# Designing a nanobody against a DUF2845 protein

The target is a DUF2845 domain-containing protein from Alteromonadaceae.

Target sequence: MRYFGVLFILFSLTAFAQDTNRVSNIKCKGGWVTSGTSKLEVISYCGQPKYTDVTSGDNMVKSEDLLYTIKRKDYIISFSNGKVVHMGTIK

Starting nanobody, numbered sequentially along the chain: QVQLQESGGGLVQPGGSLRLSCAASGSDISKAVVGWYRQAPGKQREPVAISLINGELLYAEPVKGRFTISRDNAQNKVYLQMNSLKPEDTAVYYCWLNSDDLEEPSWGQGTQVTVSS

Structure prediction before any mutation:
Amino acid sequence: MRYFGVLFILFSLTAFAQDTNRVSNIKCKGGWVTSGTSKLEVISYCGQPKYTDVTSGDNMVKSEDLLYTIKRKDYIISFSNGKVVHMGTIK
Amino acid sequence: QVQLQESGGGLVQPGGSLRLSCAASGSDISKAVVGWYRQAPGKQREPVAISLINGELLYAEPVKGRFTISRDNAQNKVYLQMNSLKPEDTAVYYCWLNSDDLEEPSWGQGTQVTVSS
Repeated sequence: MRYFGVLFILFSLTAFAQDTNRVSNIKCKGGWVTSGTSKLEVISYCGQPKYTDVTSGDNMVKSEDLLYTIKRKDYIISFSNGKVVHMGTIK
Repeated sequence: QVQLQESGGGLVQPGGSLRLSCAASGSDISKAVVGWYRQAPGKQREPVAISLINGELLYAEPVKGRFTISRDNAQNKVYLQMNSLKPEDTAVYYCWLNSDDLEEPSWGQGTQVTVSS
């Protein structure tokens, strides 16, 4: 008998980390975006997002991603309960 | 040149209402993100309300349920209805516009709102 079931559990944990290179701030026309910046401030600084994806957690926490193209680079700005928690560039 | 002219500010008692208007020229607001900022004495300018191009409306937490932003794209105007005003709403209110056609956001000159008994 061959035992193959154990290795498949480890691959399900890595799917979300590979889409972006993390940055600590983003310069938009109207100002700087950093961790903790409100969604209202992000939109006022960076303008209309190219794309919005609403994600939600199991505990009713509202999560969103906004896509911006700034100076020919694509950025994803991620929110939890209306505050920036992650920012990254798309490879 | 984009120009934004605010009006409708004034002195009002707590619990009162005011409606701010912003007339835009030199830009088509139907293609812009528009909104209102305010600046209280000695404080940094802060966003109050935003109207997105897709019709989504966003509000700062202190004003949710009391303030309503709206726009009239045909008349190129933006409005802020302010109800249940509190002394902490005292500030200069600025109309604001951002679009892809601009290198920088545009600002109005501001209108004073004073909430005092």

All structures and binding outcomes here are computed predictions, not measurements.

## E104→P + P105→I

What is the expected outcome of E104→P + P105→I in the nanobody's CDR3?

Prediction: Probably improved binding.

I105 keeps proline's contacts with target K29 and G30 and also reaches Y45, while P104 gives up a marginal contact. Binder N98 and E103 engage K29, and binder E56 loses its salt bridge to target K39. Extra nonpolar contact may help, though neither mutation is tested alone. This design becomes the parent, the running best on which new designs are built.

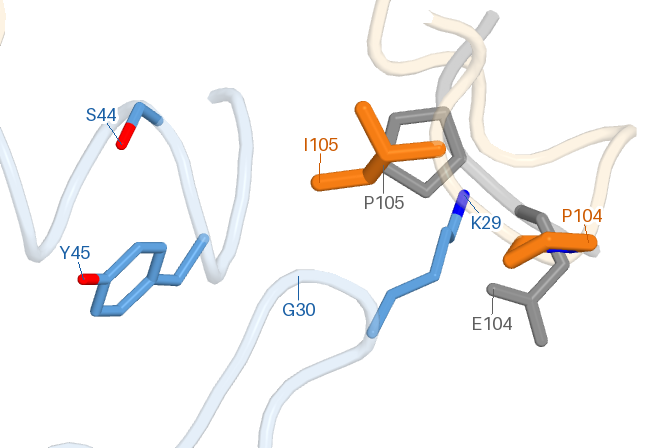
E104→P + P105→I near target K29, G30, S44 and Y45, with old side chains gray, new ones orange and target residues blue. In every panel, a dashed line is a polar contact in that particular model; the text counts only contacts that most of the models share.

## Y59→I

Does Y59→I in CDR2 give tighter, looser or similar binding?

Prediction: About the same.

Both side chains merely graze target L40, so there is apparently little to gain or lose. The parent stays.

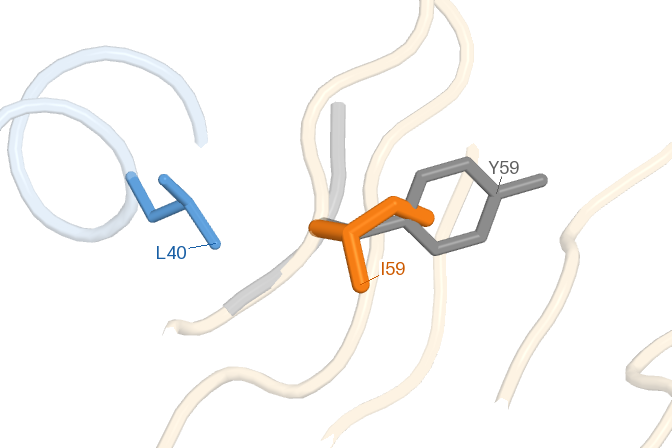
Y59→I beside target L40.

## L102→D

Does L102→D in CDR3 raise binding?

Prediction: It does.

L102 makes a backbone hydrogen bond to target K29. D102 has no stable contact, but its neighbors D101 and E103 now make such bonds. Aspartate may suit an exposed loop near a lysine better than leucine does. This becomes the parent.

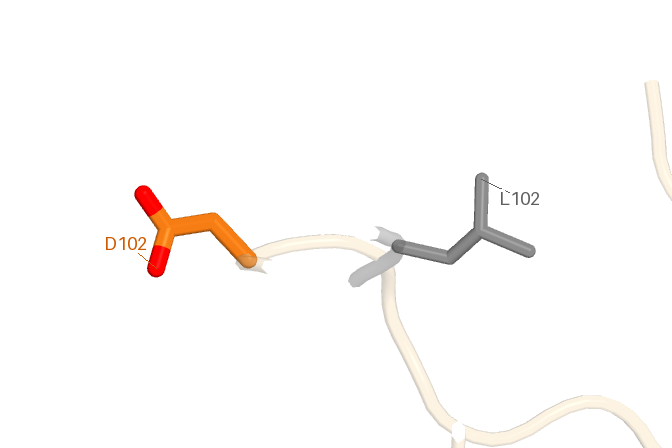
L102→D, with the old binder overlaid on the new pose and no target residue near enough to draw.

## V33→L + Y59→I

What is expected of V33→L + Y59→I?

Prediction: Probably diminished binding.

In CDR1, L33 retains valine's contacts with target G47 and Q48 and adds I43, but binder I53 stops resting against Q48. Since Y59→I changed little earlier, the likelier cause is the longer leucine crowding this spot. Both mutations are dropped.

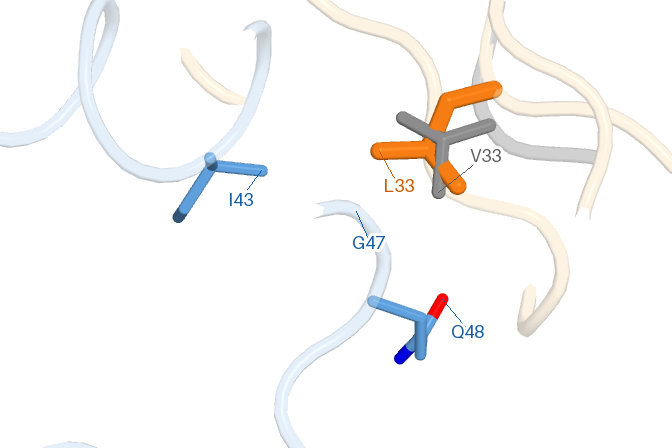
V33→L with target I43, G47 and Q48.

## Y59→R

What is the verdict on Y59→R: tighter, looser or the same?

Prediction: Roughly the same.

Arginine only brushes target L40, as tyrosine does. Even a positive charge seems to matter little at this peripheral position, and the parent stands.

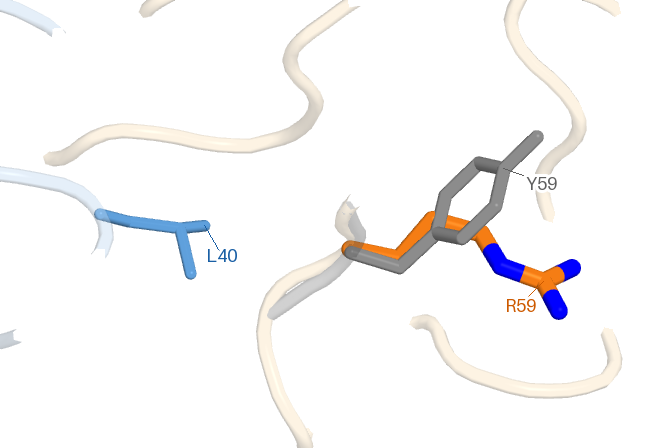
Y59→R next to target L40.

## L58→I + D101→S

Does L58→I + D101→S strengthen binding?

Prediction: It doesn't; it weakens it.

Position 58 in CDR2 still lies against target L40, and position 101 in CDR3 keeps its backbone hydrogen bond to target K29. The contacts do not explain the decline, though losing an acid near the lysine might contribute. Neither mutation is kept.

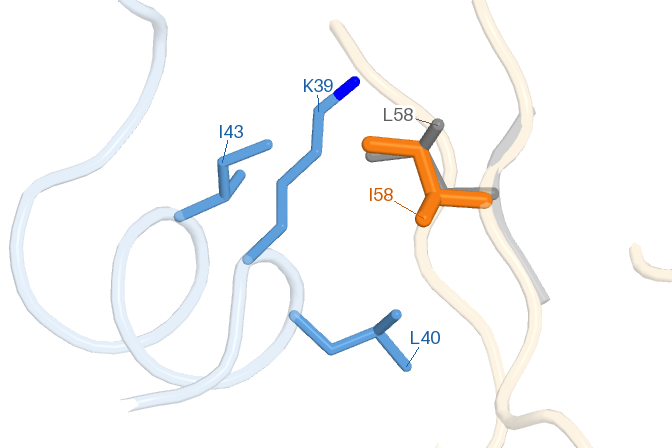
L58→I with target K39, L40 and I43.

## L52→E + L58→V

What outcome is expected from L52→E + L58→V in CDR2?

Prediction: Probably little change in binding.

L52 rests against target Q48, whereas E52 hydrogen-bonds to it and touches I43. The smaller V58 still reaches target L40. Polar contact may substitute for nonpolar contact here, or the mutations may offset each other. The parent remains.

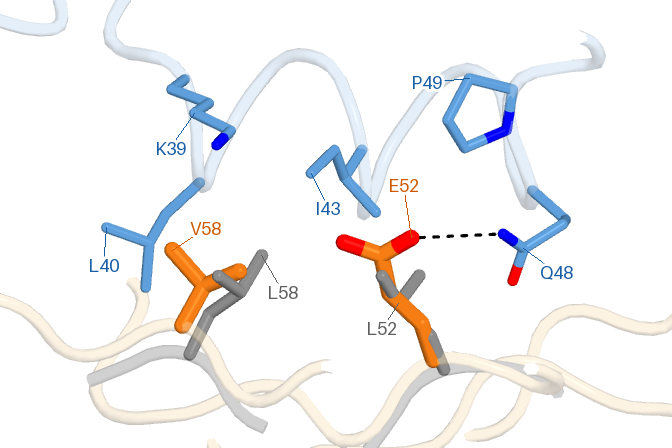
L52→E + L58→V with target K39, L40, I43, Q48 and P49.

## N98→V + E103→H

Is binding tighter, looser or the same with N98→V + E103→H in CDR3?

Prediction: Much looser.

N98 hydrogen-bonds to target K29 and the backbone of S44. Valine's side chain cannot do so and simply sits against G47. H103 also loses glutamate's backbone bond to K29. Dismantling this polar network plausibly explains the drop, though the blame cannot be divided. The design is discarded.

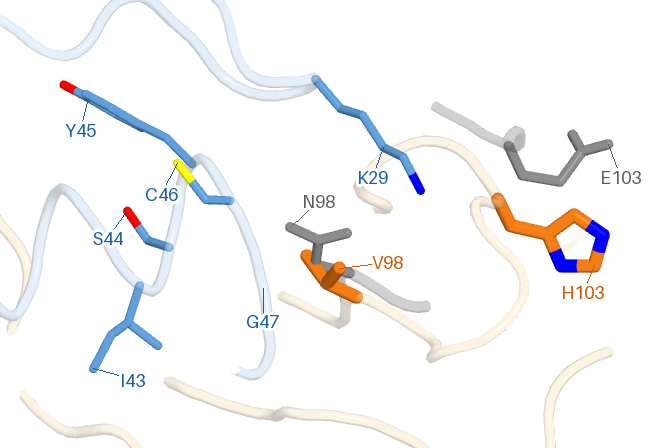
N98→V + E103→H with target K29 and I43 through G47.

## I50→V + E103→Y

Does I50→V + E103→Y improve binding?

Prediction: No, it lowers it.

In CDR2, I50 spans L40, I43 and S44 on the target's helix, and the shorter valine loses I43. Y103 keeps the backbone bond to target K29 but removes a negative charge. Binder Y37 and N98 lose their hydrogen bonds to S44, suggesting a poorer fit despite the restored E56 salt bridge. The parent is retained.

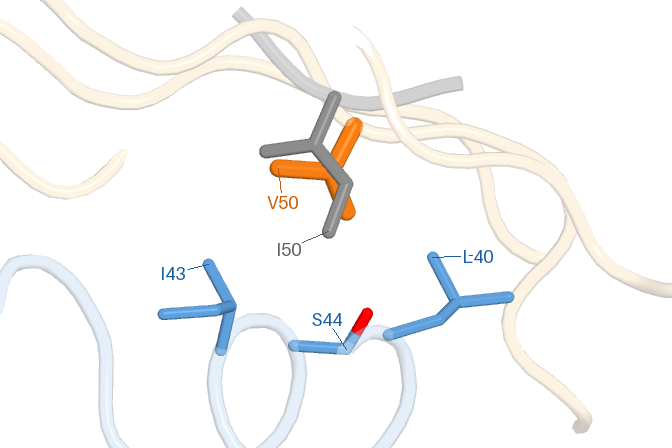
I50→V with target L40, I43 and S44.

## L52→W

What is the expected effect of L52→W?

Prediction: Probably greatly diminished binding.

Tryptophan extends beyond target Q48 to I43, P49 and T52, while binder I105 loses target G30. The bulky ring may shift the whole nanobody, so touching more of the target need not help. L52 stays.

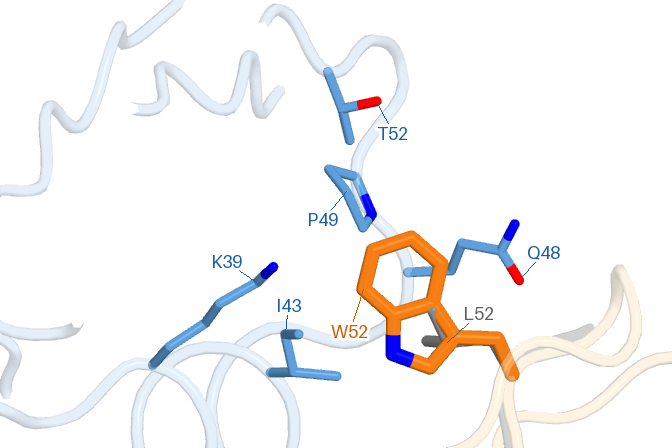
L52→W with target K39, I43, Q48, P49 and T52.

## L52→G + W96→R

How does L52→G + W96→R bind: tighter, looser or the same?

Prediction: Far looser.

Glycine has no side chain to lay against target Q48, and R96 in CDR3 hardly reaches target S44, which tryptophan covers. Binder Y37 loses its hydrogen bond to S44, and I105 leaves target G30. Either mutation could leave a gap, and the returning E56 salt bridge does not compensate. Both are set aside.

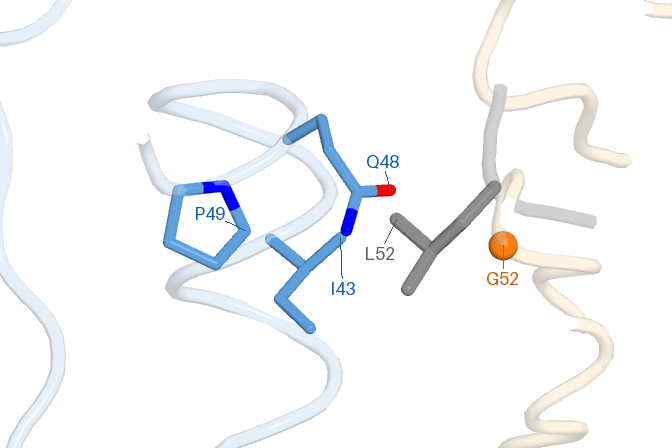
L52→G with target I43, Q48 and P49.

## V33→T

Does V33→T raise binding?

Prediction: It doesn't; it lowers it sharply.

Threonine is about valine's size but polar. It trades close contact with target G47 and Q48 for a hydrogen bond to the Q48 backbone. Binder N98 loses its bond to target S44, and I105 its contact with G30. The site appears to prefer a small nonpolar group, so V33 remains.

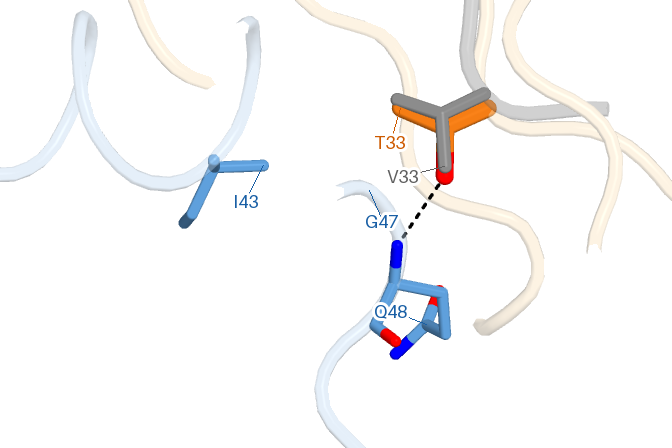
V33→T with target I43, G47 and Q48.

## E56→D

What should we expect from E56→D in CDR2?

Prediction: Probably unchanged binding.

In the parent, E56 only skims target K39, and the shorter aspartate has no lasting contact. Little seems to depend on this acid, and the mutation is not adopted.

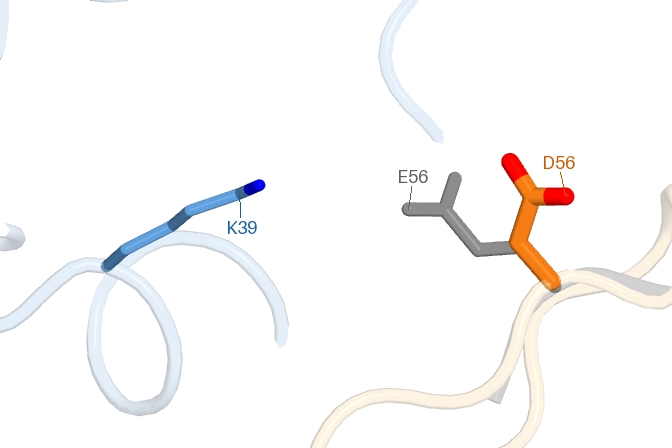
E56→D near target K39.

## W96→K + N98→D

What is the verdict on W96→K + N98→D in CDR3?

Prediction: Looser binding.

K96 replaces the ring's contact with target S44 by a hydrogen bond to its backbone. D98 forms a salt bridge with target K29 but gives up asparagine's bond to S44, which aspartate cannot normally donate. Binder V33 also loses target G47. The charged pair may fit less well than the ring and amide, and the parent stays.

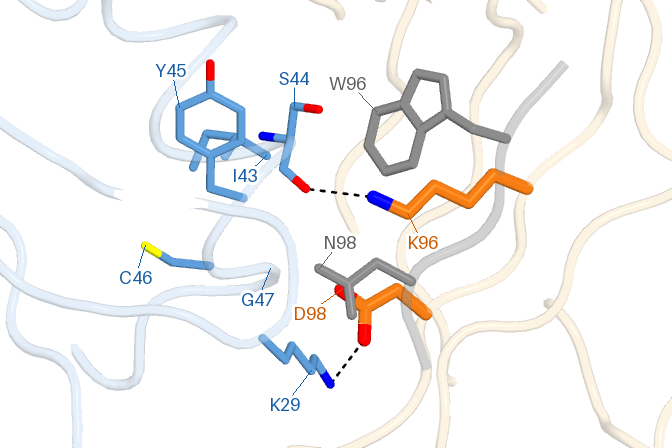
W96→K + N98→D with target K29 and I43 through G47.

## I50→P + L58→H

Does I50→P + L58→H in CDR2 tighten binding?

Prediction: No, it loosens it.

P50 keeps target L40 and I43 but loses S44, while H58 adds I43 to leucine's contact with L40. Proline may strain the strand, or histidine may be too polar for this patch. Neither is carried forward.

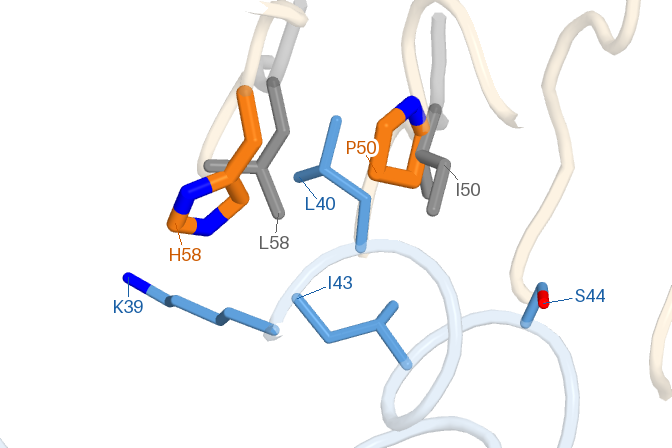
I50→P + L58→H with target K39, L40, I43 and S44.

## P104→D + I105→V

What is the expected outcome of P104→D + I105→V in CDR3?

Prediction: Probably improved binding.

D104, like proline, only grazes target K29. V105 keeps K29 and G30 but lets go of Y45, so that contact seems dispensable. Backbone bonding to K29 passes from binder D101 and E103 to D102, and binder L58 leaves target L40. Added negative charge or a better-settled loop may help, but the contacts alone do not explain the gain. This becomes the parent.

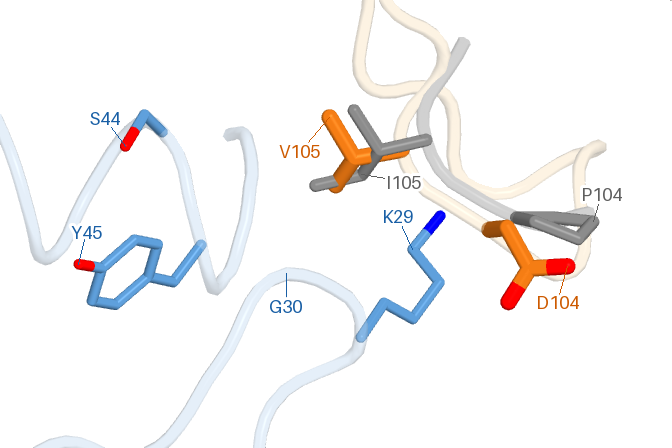
P104→D + I105→V with target K29, G30, S44 and Y45.

## What this target wants

The best design carries L102→D + E104→D + P105→V relative to the start. It is predicted to bind far better, with a confidently modelled interface.

Final sequence: QVQLQESGGGLVQPGGSLRLSCAASGSDISKAVVGWYRQAPGKQREPVAISLINGELLYAEPVKGRFTISRDNAQNKVYLQMNSLKPEDTAVYYCWLNSDDDEDVSWGQGTQVTVSS

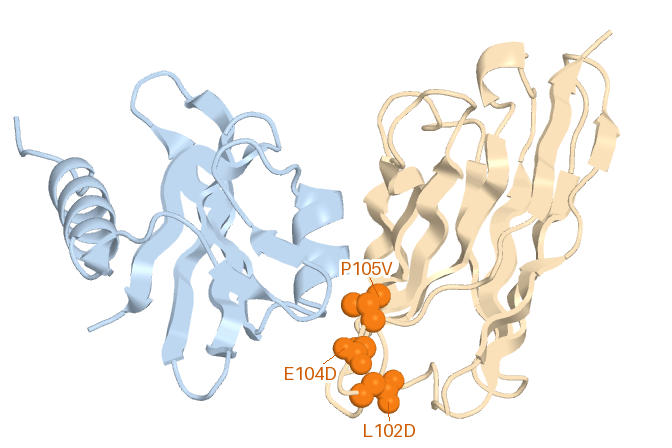
The final complex, with the target pale blue, the binder pale orange and side chains that differ from the start as orange spheres.

Along the target's helix, the predictions favor nonpolar and aromatic side chains. Binder P47 meets L40 and E41, I50 covers L40 and I43, and W96 and Y37 lie against S44, with Y37 also hydrogen-bonding to it.

At target G47 and Q48, they favor a small nonpolar side chain at binder position 33 and a medium-sized one at 52. Binder I53 adds close contact and a backbone hydrogen bond to Q48.

Around target K29, they favor an acidic CDR3, where all the predicted gains arise. Binder N98 links K29 to the backbone of S44 and Y45, S99 and D102 make backbone hydrogen bonds to K29, and the compact V105 rests against K29 and G30.

The predictions argue against threonine or extra length at binder position 33 and against tryptophan at 52. Designs that replace I50, W96 or N98, or remove the acid at 101 or 103, also fare worse, though always with a second mutation present. The substitutions tried at 56 and 59 matter little, and a salt bridge to target K39 does not rescue a design that fits poorly elsewhere.